The target is a type II toxin-antitoxin system RelE/ParE family toxin from Robertmurraya, possibly a single domain of the protein.

Target sequence: MEKILKQTEKKNKHLYSELIKKRQEIVNDPLIGTKLKGDLKEFRSLDFKFKGHELRICYAYYQEDNHVVFLYAGTRENFYDEVKRYVNR

Starting nanobody (VHH), numbered sequentially rather than by an antibody scheme: EVQLVESGGGLVQAGESLRLSCAASGSTSGSLYWGWYRQPPGKQREGVAAIFIDGSTRYAESVKGRFAISKANAKNTVYLQMNSLRPEDTAVYYCKVALLGAKYWGQGTQVTVSS

Folding the sequences together gives this model.
């Protein structure tokens, strides 16, 4: 997640700001995202639009610790594969 | 299938340090969570330290600044560095790992801190 934020901050300050806002929304209400299916069922995603593009944030919510970890943000294309790559790194 | 083996426990004097190790057999690729827990004599098991999938850490208030959790991915091993040990740190220490679809616990290692 941090690499994506660094790249976004350099290239598109408005998208960066929106990503930070969405992350805060998730921190305030970790159950807002939809659980993923299959072998990624431990994770959630929150879908949103920004300037006509559909974006997704993938995160894990550790309920016992009340802790959120952000895994990936990007478009729907290759989303599942990108999340799997991060988890298996 | 993963098995966890804790080591590094023992008897030490107050103020000394110990380093616990938790070695996993099998693949821990895709680990969501590694944690250290402890069960003091006659008390319930309590969380001590955790390291999450992004590498962030959390600690119980009673151990902040004294204990440090770390992970060696190449060795499938997580560590707990325990500094400035106190008699109240006396407990059986357990390692836990959560993978996609499963959680695993170790058998525990005894840490005894005498004054």

All structures and binding outcomes described here are predictions, with no experimental measurement of affinity behind them.

Round 1 introduces S29K/G30A into CDR1 of the binder and is expected to enhance affinity. K29 brushes target V87 and N88, where serine grazed only N88. A30 also touches these helical residues lightly, but loses the backbone hydrogen bond that glycine made with V87. In CDR2, the backbone of binder I53 gains a hydrogen bond to target Y62. The local contacts do little to explain the gain. This variant replaces the starting design as the reference.

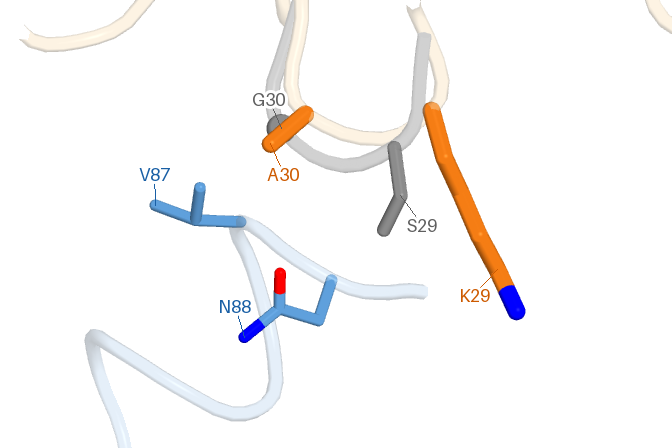
S29K/G30A beside target V87 and N88, with old side chains in gray, new ones in orange and target residues in blue. These views use one predicted model apiece and draw its polar contacts as dashes; the text follows the consensus of the predictions, so the two can differ.

In round 2, K29R/S56G/K96R brings a large predicted loss, and the variant cannot be placed reliably on the target. In the reference, binder K29 and S56 make only glancing contacts, while K96 in CDR3 forms a salt bridge with target E64. Arginine preserves the charge but changes its reach and shape, and glycine may loosen CDR2. Either could contribute, and the reference is retained.

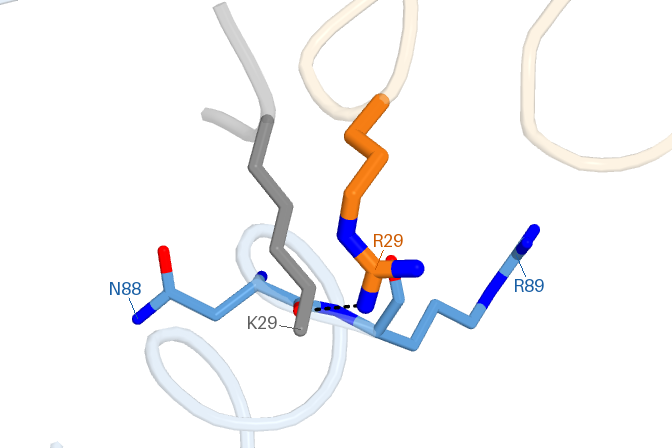
K29R with target N88 and R89.

With D54E/L100H in round 3, the modelled interface deteriorates sharply and its geometry becomes uncertain. Binder D54 in CDR2 had rested against target V69, and L100 in CDR3 against E42 and F43. A longer acid and a polar ring may fit poorly in this arrangement, although their effects cannot be separated. Neither is carried forward.

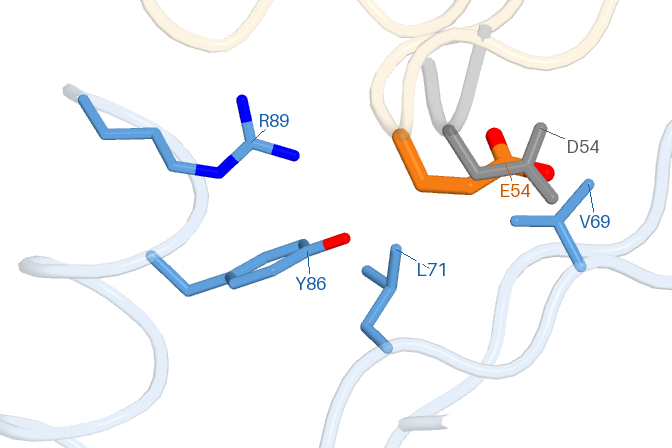
D54E with target V69, L71, Y86 and R89.

Round 4 tests Y33I/L100F, which is expected to reduce affinity greatly and yields no dependable binding mode. Binder Y33 in CDR1 lies against target Y62, and isoleucine replaces its flat ring with a shorter side chain that branches next to the backbone. Phenylalanine adds rigid bulk where binder L100 meets target E42 and F43. Both new residues are hydrophobic, so shape is a plausible problem. The reference stands.

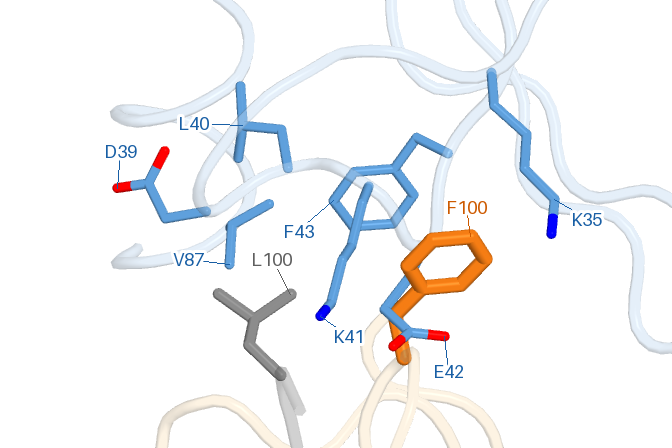
L100F superposed on the reference pose, with target residues including E42, F43 and V87.

The predicted effect of Y33P/D54T/R58Y in round 5 is strongly negative, with the binder's position left unresolved. Proline removes the ring that meets target Y62 and restricts the backbone, while threonine alters the contact with target V69. Tyrosine replaces binder R58, a CDR2 residue that both packs against and hydrogen-bonds to target H67. Neighboring contacts on the target's strands are thus disturbed together, and the variant is dropped.

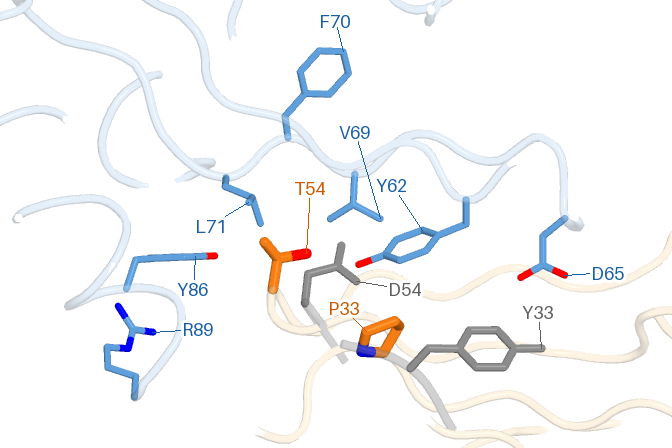
D54T/Y33P with target residues including Y62, D65 and V69.

Round 6, A30S/L32T/I53P, gives a large predicted loss and no trustworthy complex. Binder A30 is peripheral, but L32 in CDR1 packs against target E42 and F43. Binder I53 covers a largely hydrophobic patch formed by target F43, V69, L71, Y86 and V87, and its backbone hydrogen-bonds to Y62 and R89. Proline lacks an amide hydrogen and threonine offers less nonpolar surface than leucine, so both may weaken this region. The reference is kept.

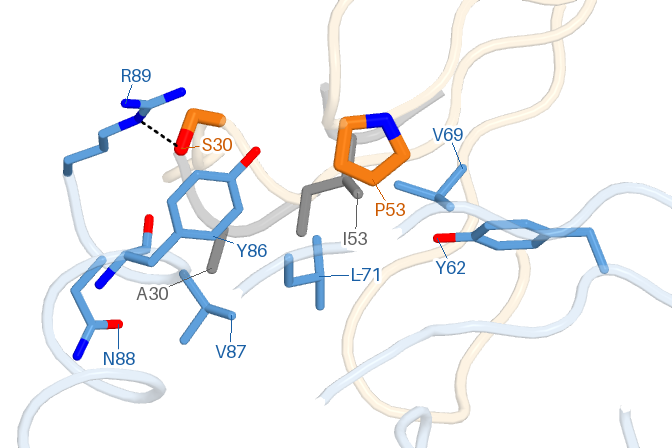
I53P/A30S with target residues including V69, L71, Y86 and V87.

K29Q/I53V, in round 7, is expected to reduce affinity substantially, and no convincing placement emerges. Glutamine removes a charge from a binder position that only skims target V87 and N88. Valine is just one carbon smaller than isoleucine, but sits at a position with extensive packing. A close fit at binder position 53 may therefore matter, although K29Q cannot be excluded as a cause. Both are discarded.

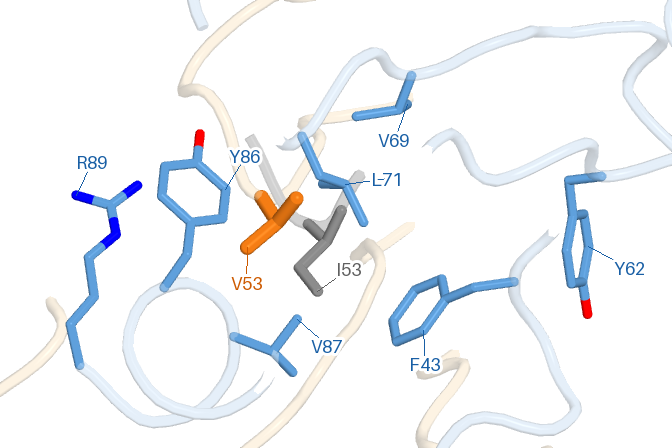
I53V with target residues including F43, V69, L71 and Y86.

Round 8 combines L32D/I53R/S56F, and the modelled interface deteriorates so severely that no pose can be trusted. Charges replace the binder's nonpolar side chains at target F43 and the adjoining patch, where shedding water would probably be costly. Phenylalanine also adds bulk where binder S56 just grazed target H67 and V69. The reference is unchanged.

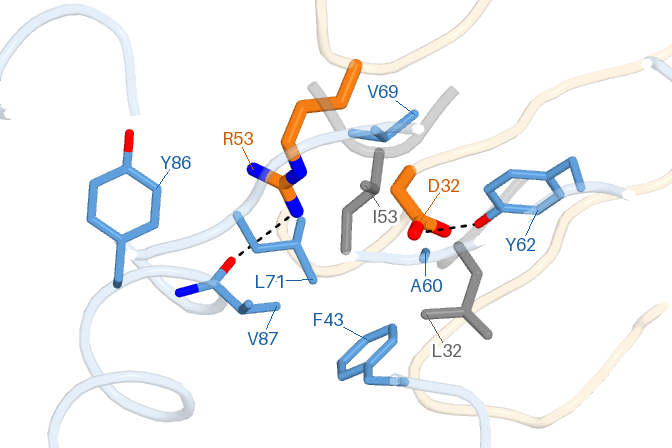
I53R/L32D with target residues including F43, Y62, V69 and L71.

For Y33P/G101R in round 9, the predicted effect is strongly negative and the complex is poorly defined. Proline again removes the aromatic contact with target Y62. Binder G101 in CDR3 lightly touches target E42, so arginine could in principle supply a complementary charge, but it also removes glycine's backbone freedom. Any benefit is invisible in this pairing, which is set aside.

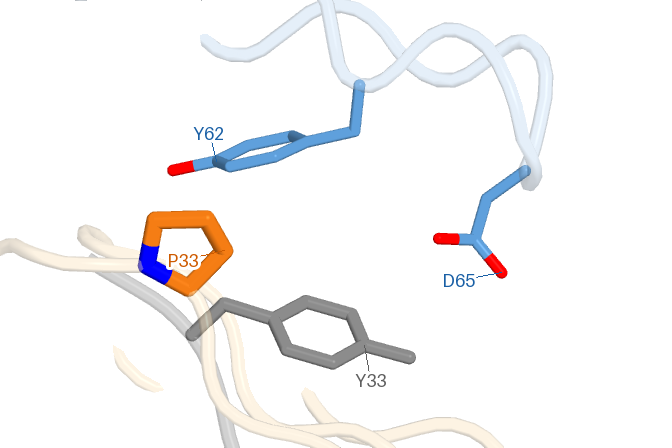
Y33P with target Y62 and D65.

Round 10 makes the substitutions Y33D/R58L/L100F, with a large predicted loss and no reliable docking. Aspartate replaces the ring on target Y62 and may be repelled by nearby target D65. Leucine cannot reproduce the side-chain hydrogen bonding available to binder R58 at target H67, and phenylalanine again enlarges the residue facing E42 and F43. The round 1 design remains the reference.

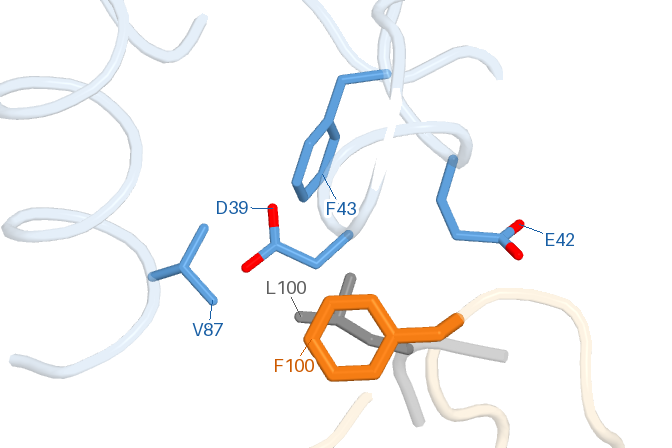
L100F overlaid on the reference pose, with target D39, E42, F43 and V87.

In round 11, L32R/Y33R is expected to reduce affinity. Binder R32 forms a salt bridge with target E42 and still packs on F43, while binder R33 stays against target Y62 and pairs with D65. The backbone of binder L100 gains a hydrogen bond to target E42, but L100 loses its packing on F43, and the backbone bonds from binder positions 32 and 53 to target Y62 disappear. The new charge pairs apparently fail to compensate, and the arginines are not retained.

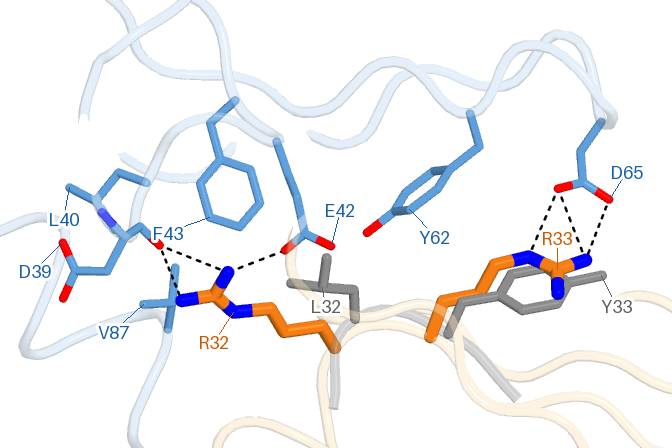
L32R/Y33R with target residues including E42, F43, Y62 and D65.

Round 12 introduces F52H/R58K/L100H, and the modelled interface improves as the binder shifts on the target. H100 keeps leucine's packing against target E42 and F43 while adding hydrogen bonds to E42 and the backbone of D39. A ring that can both pack and donate hydrogen bonds seems suited to this acidic loop. In CDR2, H52 retains only target V69 from phenylalanine's contacts with Y62, D65, H67 and V69. Binder K58 still packs on target H67, but now hydrogen-bonds to the backbone of N66.

Elsewhere, binder Y33 gains a hydrogen bond to target D65 and packing on H67, and binder K96 forms a salt bridge with D65. Binder L32 leaves target E42, and both L32 and I53 lose their backbone bonds to target Y62. Since L100H also appeared in the predicted loss of round 3, its value may depend on its partners. The three substitutions enter the reference together.

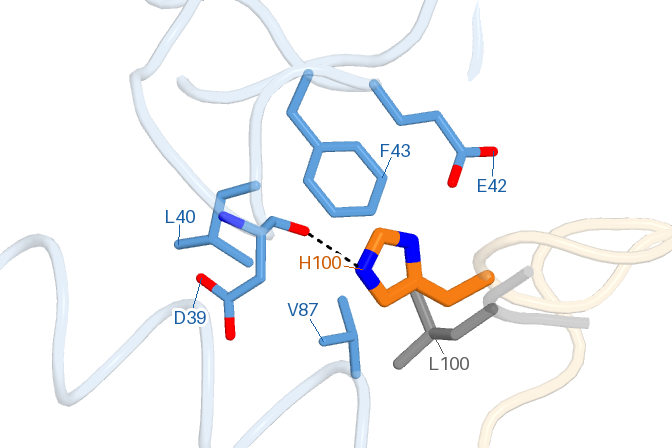
L100H with target D39, L40, E42, F43 and V87, the old binder superposed on the new pose.

A30Y/D54S/H100F in round 13 is expected to reduce affinity sharply, leaving the binding mode uncertain. Tyrosine may crowd the site where binder A30 now packs on target V87. Serine removes the charge of binder D54, which in the shifted pose pairs with target R23 and rests on E2. Phenylalanine keeps a ring at binder position 100 but cannot make histidine's hydrogen bonds to the acidic loop. The reference stands.

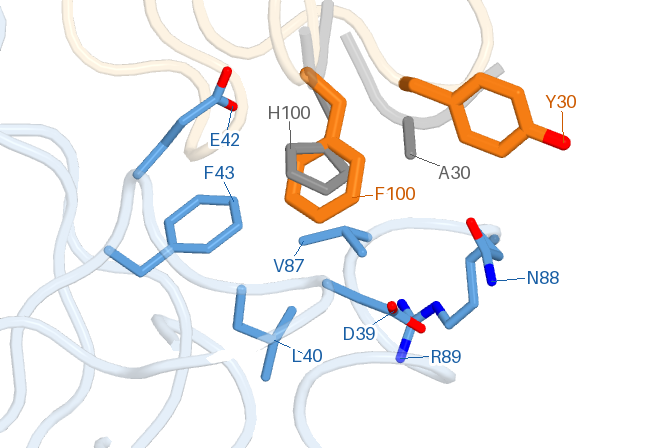
H100F/A30Y with target residues including D39, E42, F43 and V87.

Round 14, L32I/H100Y/G101Q, produces a predicted loss. Binder I32 extends leucine's contact with target F43 to Y62, V69, L71 and V87. Y100 packs on target D39, L40 and F43 and hydrogen-bonds to the backbone of D39 and L40, but gives up E42. Q101 likewise loses the backbone bond that glycine made to target E42. Binder H52 gains contact with target H67 and A98 with Y62, while K58 loses N66 and H67. Broader packing may not make up for the lost polar anchors, and the variant is dropped.

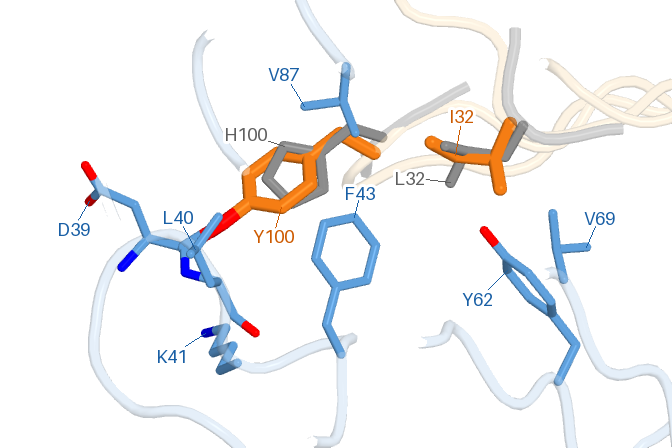
H100Y/L32I with target residues including D39, L40, F43 and Y62.

The predicted effect of L32G/S56A in round 15 is strongly negative, and the binder has no well-defined position. Binder S56 has no consistent contact in the reference, whereas L32 packs on target F43. Removing the leucine side chain and making CDR1 more flexible is the likelier explanation, though an indirect effect of alanine remains possible. Neither is kept.

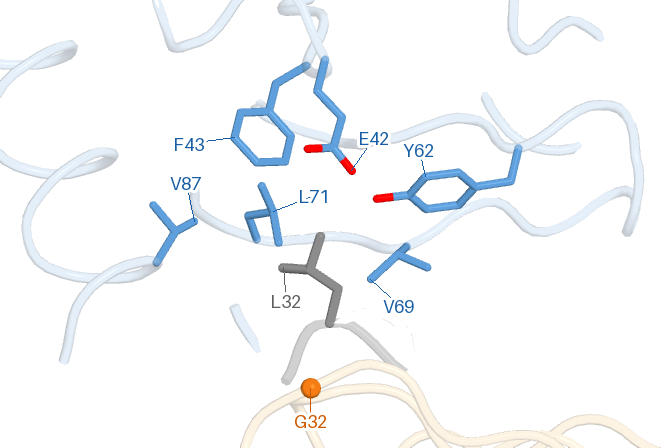
L32G superposed on the reference pose, with target residues including F43, Y62 and V87.

With Y33I/K103P in round 16, the modelled interface deteriorates markedly and no credible pose remains. Binder Y33 now spans target Y62, H67 and V69 and hydrogen-bonds to D65, a reach that isoleucine is unlikely to match. Binder K103 also packs on target Y62, and proline may both remove that contact and distort CDR3. The reference is retained.

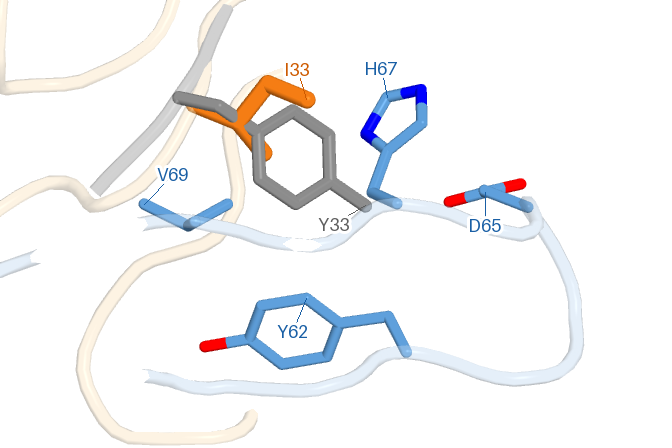
Y33I overlaid on the reference pose, with target Y62, D65, H67 and V69.

Round 17 tests K29I/Y33L/S56Q, and predicted affinity is essentially unchanged. Binder L33 keeps only target H67 from tyrosine's contacts. I29 packs on target R89 and hydrogen-bonds to it through the backbone, where lysine merely grazed it, and Q56 lightly touches target R23 and F70. Binder H52 gains packing and a hydrogen bond at target H67, H100 reaches L40, and K58 loses its bond to N66. Gains and losses appear to balance, so a ring at binder position 33 is not indispensable. The round 12 design stays as the reference.

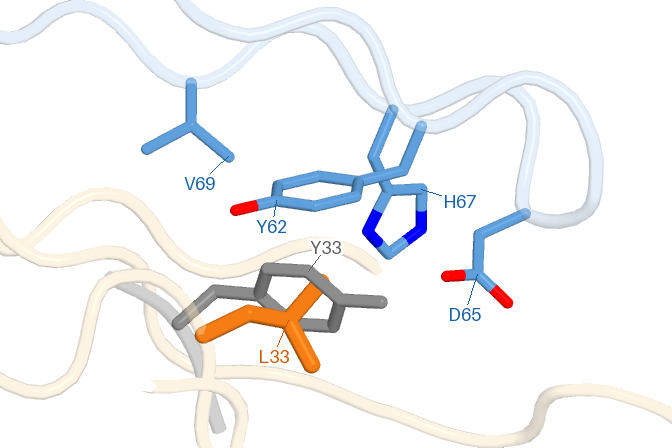
Y33L with target Y62, D65, H67 and V69.

In round 18, Y33L/I53L/S56T gives a large predicted loss and no dependable complex. Binder I53 packs on target Y86, and leucine has the same size with different branching. Threonine adds a branch at binder position 56, which has no stable partner. Because Y33L was tolerated in round 17, suspicion falls on I53L, S56T or the absence of that round's compensating contacts. The variant is discarded.

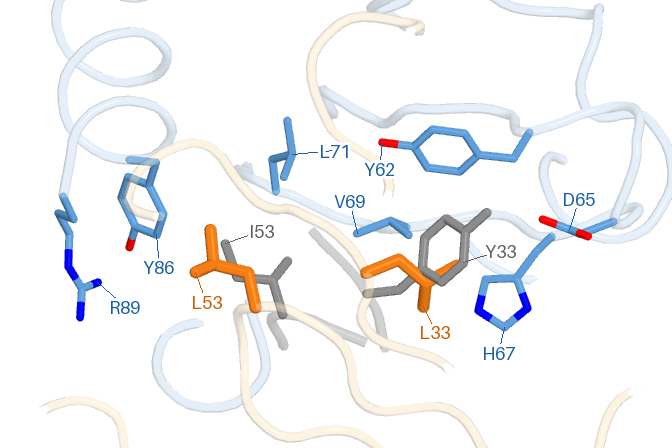
Y33L/I53L with target residues including Y62, H67, V69 and Y86.

Round 19 introduces S31I/Y33F/D54E and is expected to enhance affinity. Binder F33 gives up tyrosine's hydrogen bond to target D65 but packs across Y62, D65, H67 and V69, suggesting that the ring matters more than the hydroxyl. E54 stays against target E2 without the salt bridge to R23, and position 31 of CDR1 has no consistent contact before or after. Binder K29 gains packing on target N88 and A50 on H67, while A30 forms a backbone hydrogen bond with V87. These indirect changes may contribute, but no single substitution can be credited. All three are carried forward.

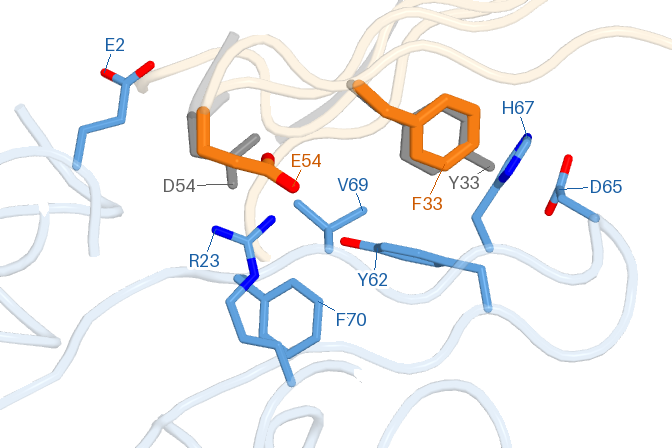
Y33F/D54E with target residues including E2, R23, Y62, D65 and H67.

The round 19 design is the best overall, carrying S29K/G30A/S31I/Y33F/F52H/D54E/R58K/L100H. It has a confidently modelled interface and a large predicted gain over the starting nanobody.

Final sequence: EVQLVESGGGLVQAGESLRLSCAASGSTKAILFWGWYRQPPGKQREGVAAIHIEGSTKYAESVKGRFAISKANAKNTVYLQMNSLRPEDTAVYYCKVALHGAKYWGQGTQVTVSS

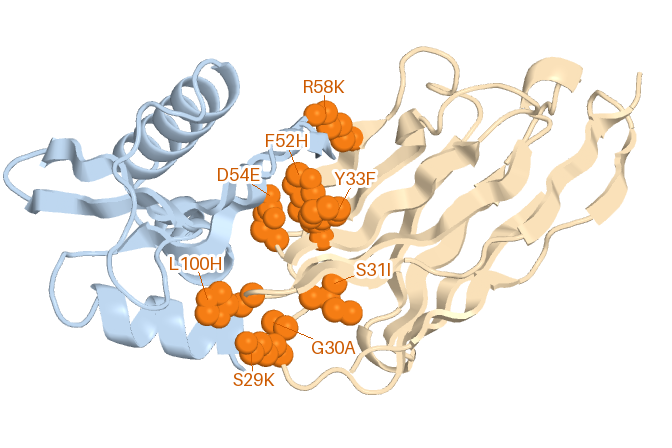
The final complex, with the target in pale blue, the binder in pale orange and side chains that differ from the start as orange spheres.

Against this target, the predictions favor nonpolar packing bordered by well-placed polar groups. On the surface formed by target Y62, D65, H67 and V69, they favor an aromatic ring at binder position 33, supported by A50 on H67 and by A98 and K103 on Y62. Binder L32 covers target F43 and V87, and I53 meets Y86. Every replacement of these two aliphatic residues accompanies a predicted loss, although none is tested alone.

At the target's acidic loop, the favored residue is histidine at binder position 100, which hydrogen-bonds to D39, E42 and the helical N88 while packing on F43 and V87. Beside it, binder G101 bonds to target E42 through its backbone. Along the target's strand, binder H52 hydrogen-bonds to H67 and the backbone of V68, and K58 to the backbone of N66. Target D65 is held by binder K96 and the framework residue Y37, while a small residue at binder position 30 lies backbone to backbone with target V87 and R89.

The predictions disfavor combinations that put charge or much smaller side chains at binder positions 32 and 53, proline, isoleucine or a charged residue at 33, or phenylalanine or tyrosine at 100. They also give little reason to add salt bridges at the expense of existing packing and backbone hydrogen bonds.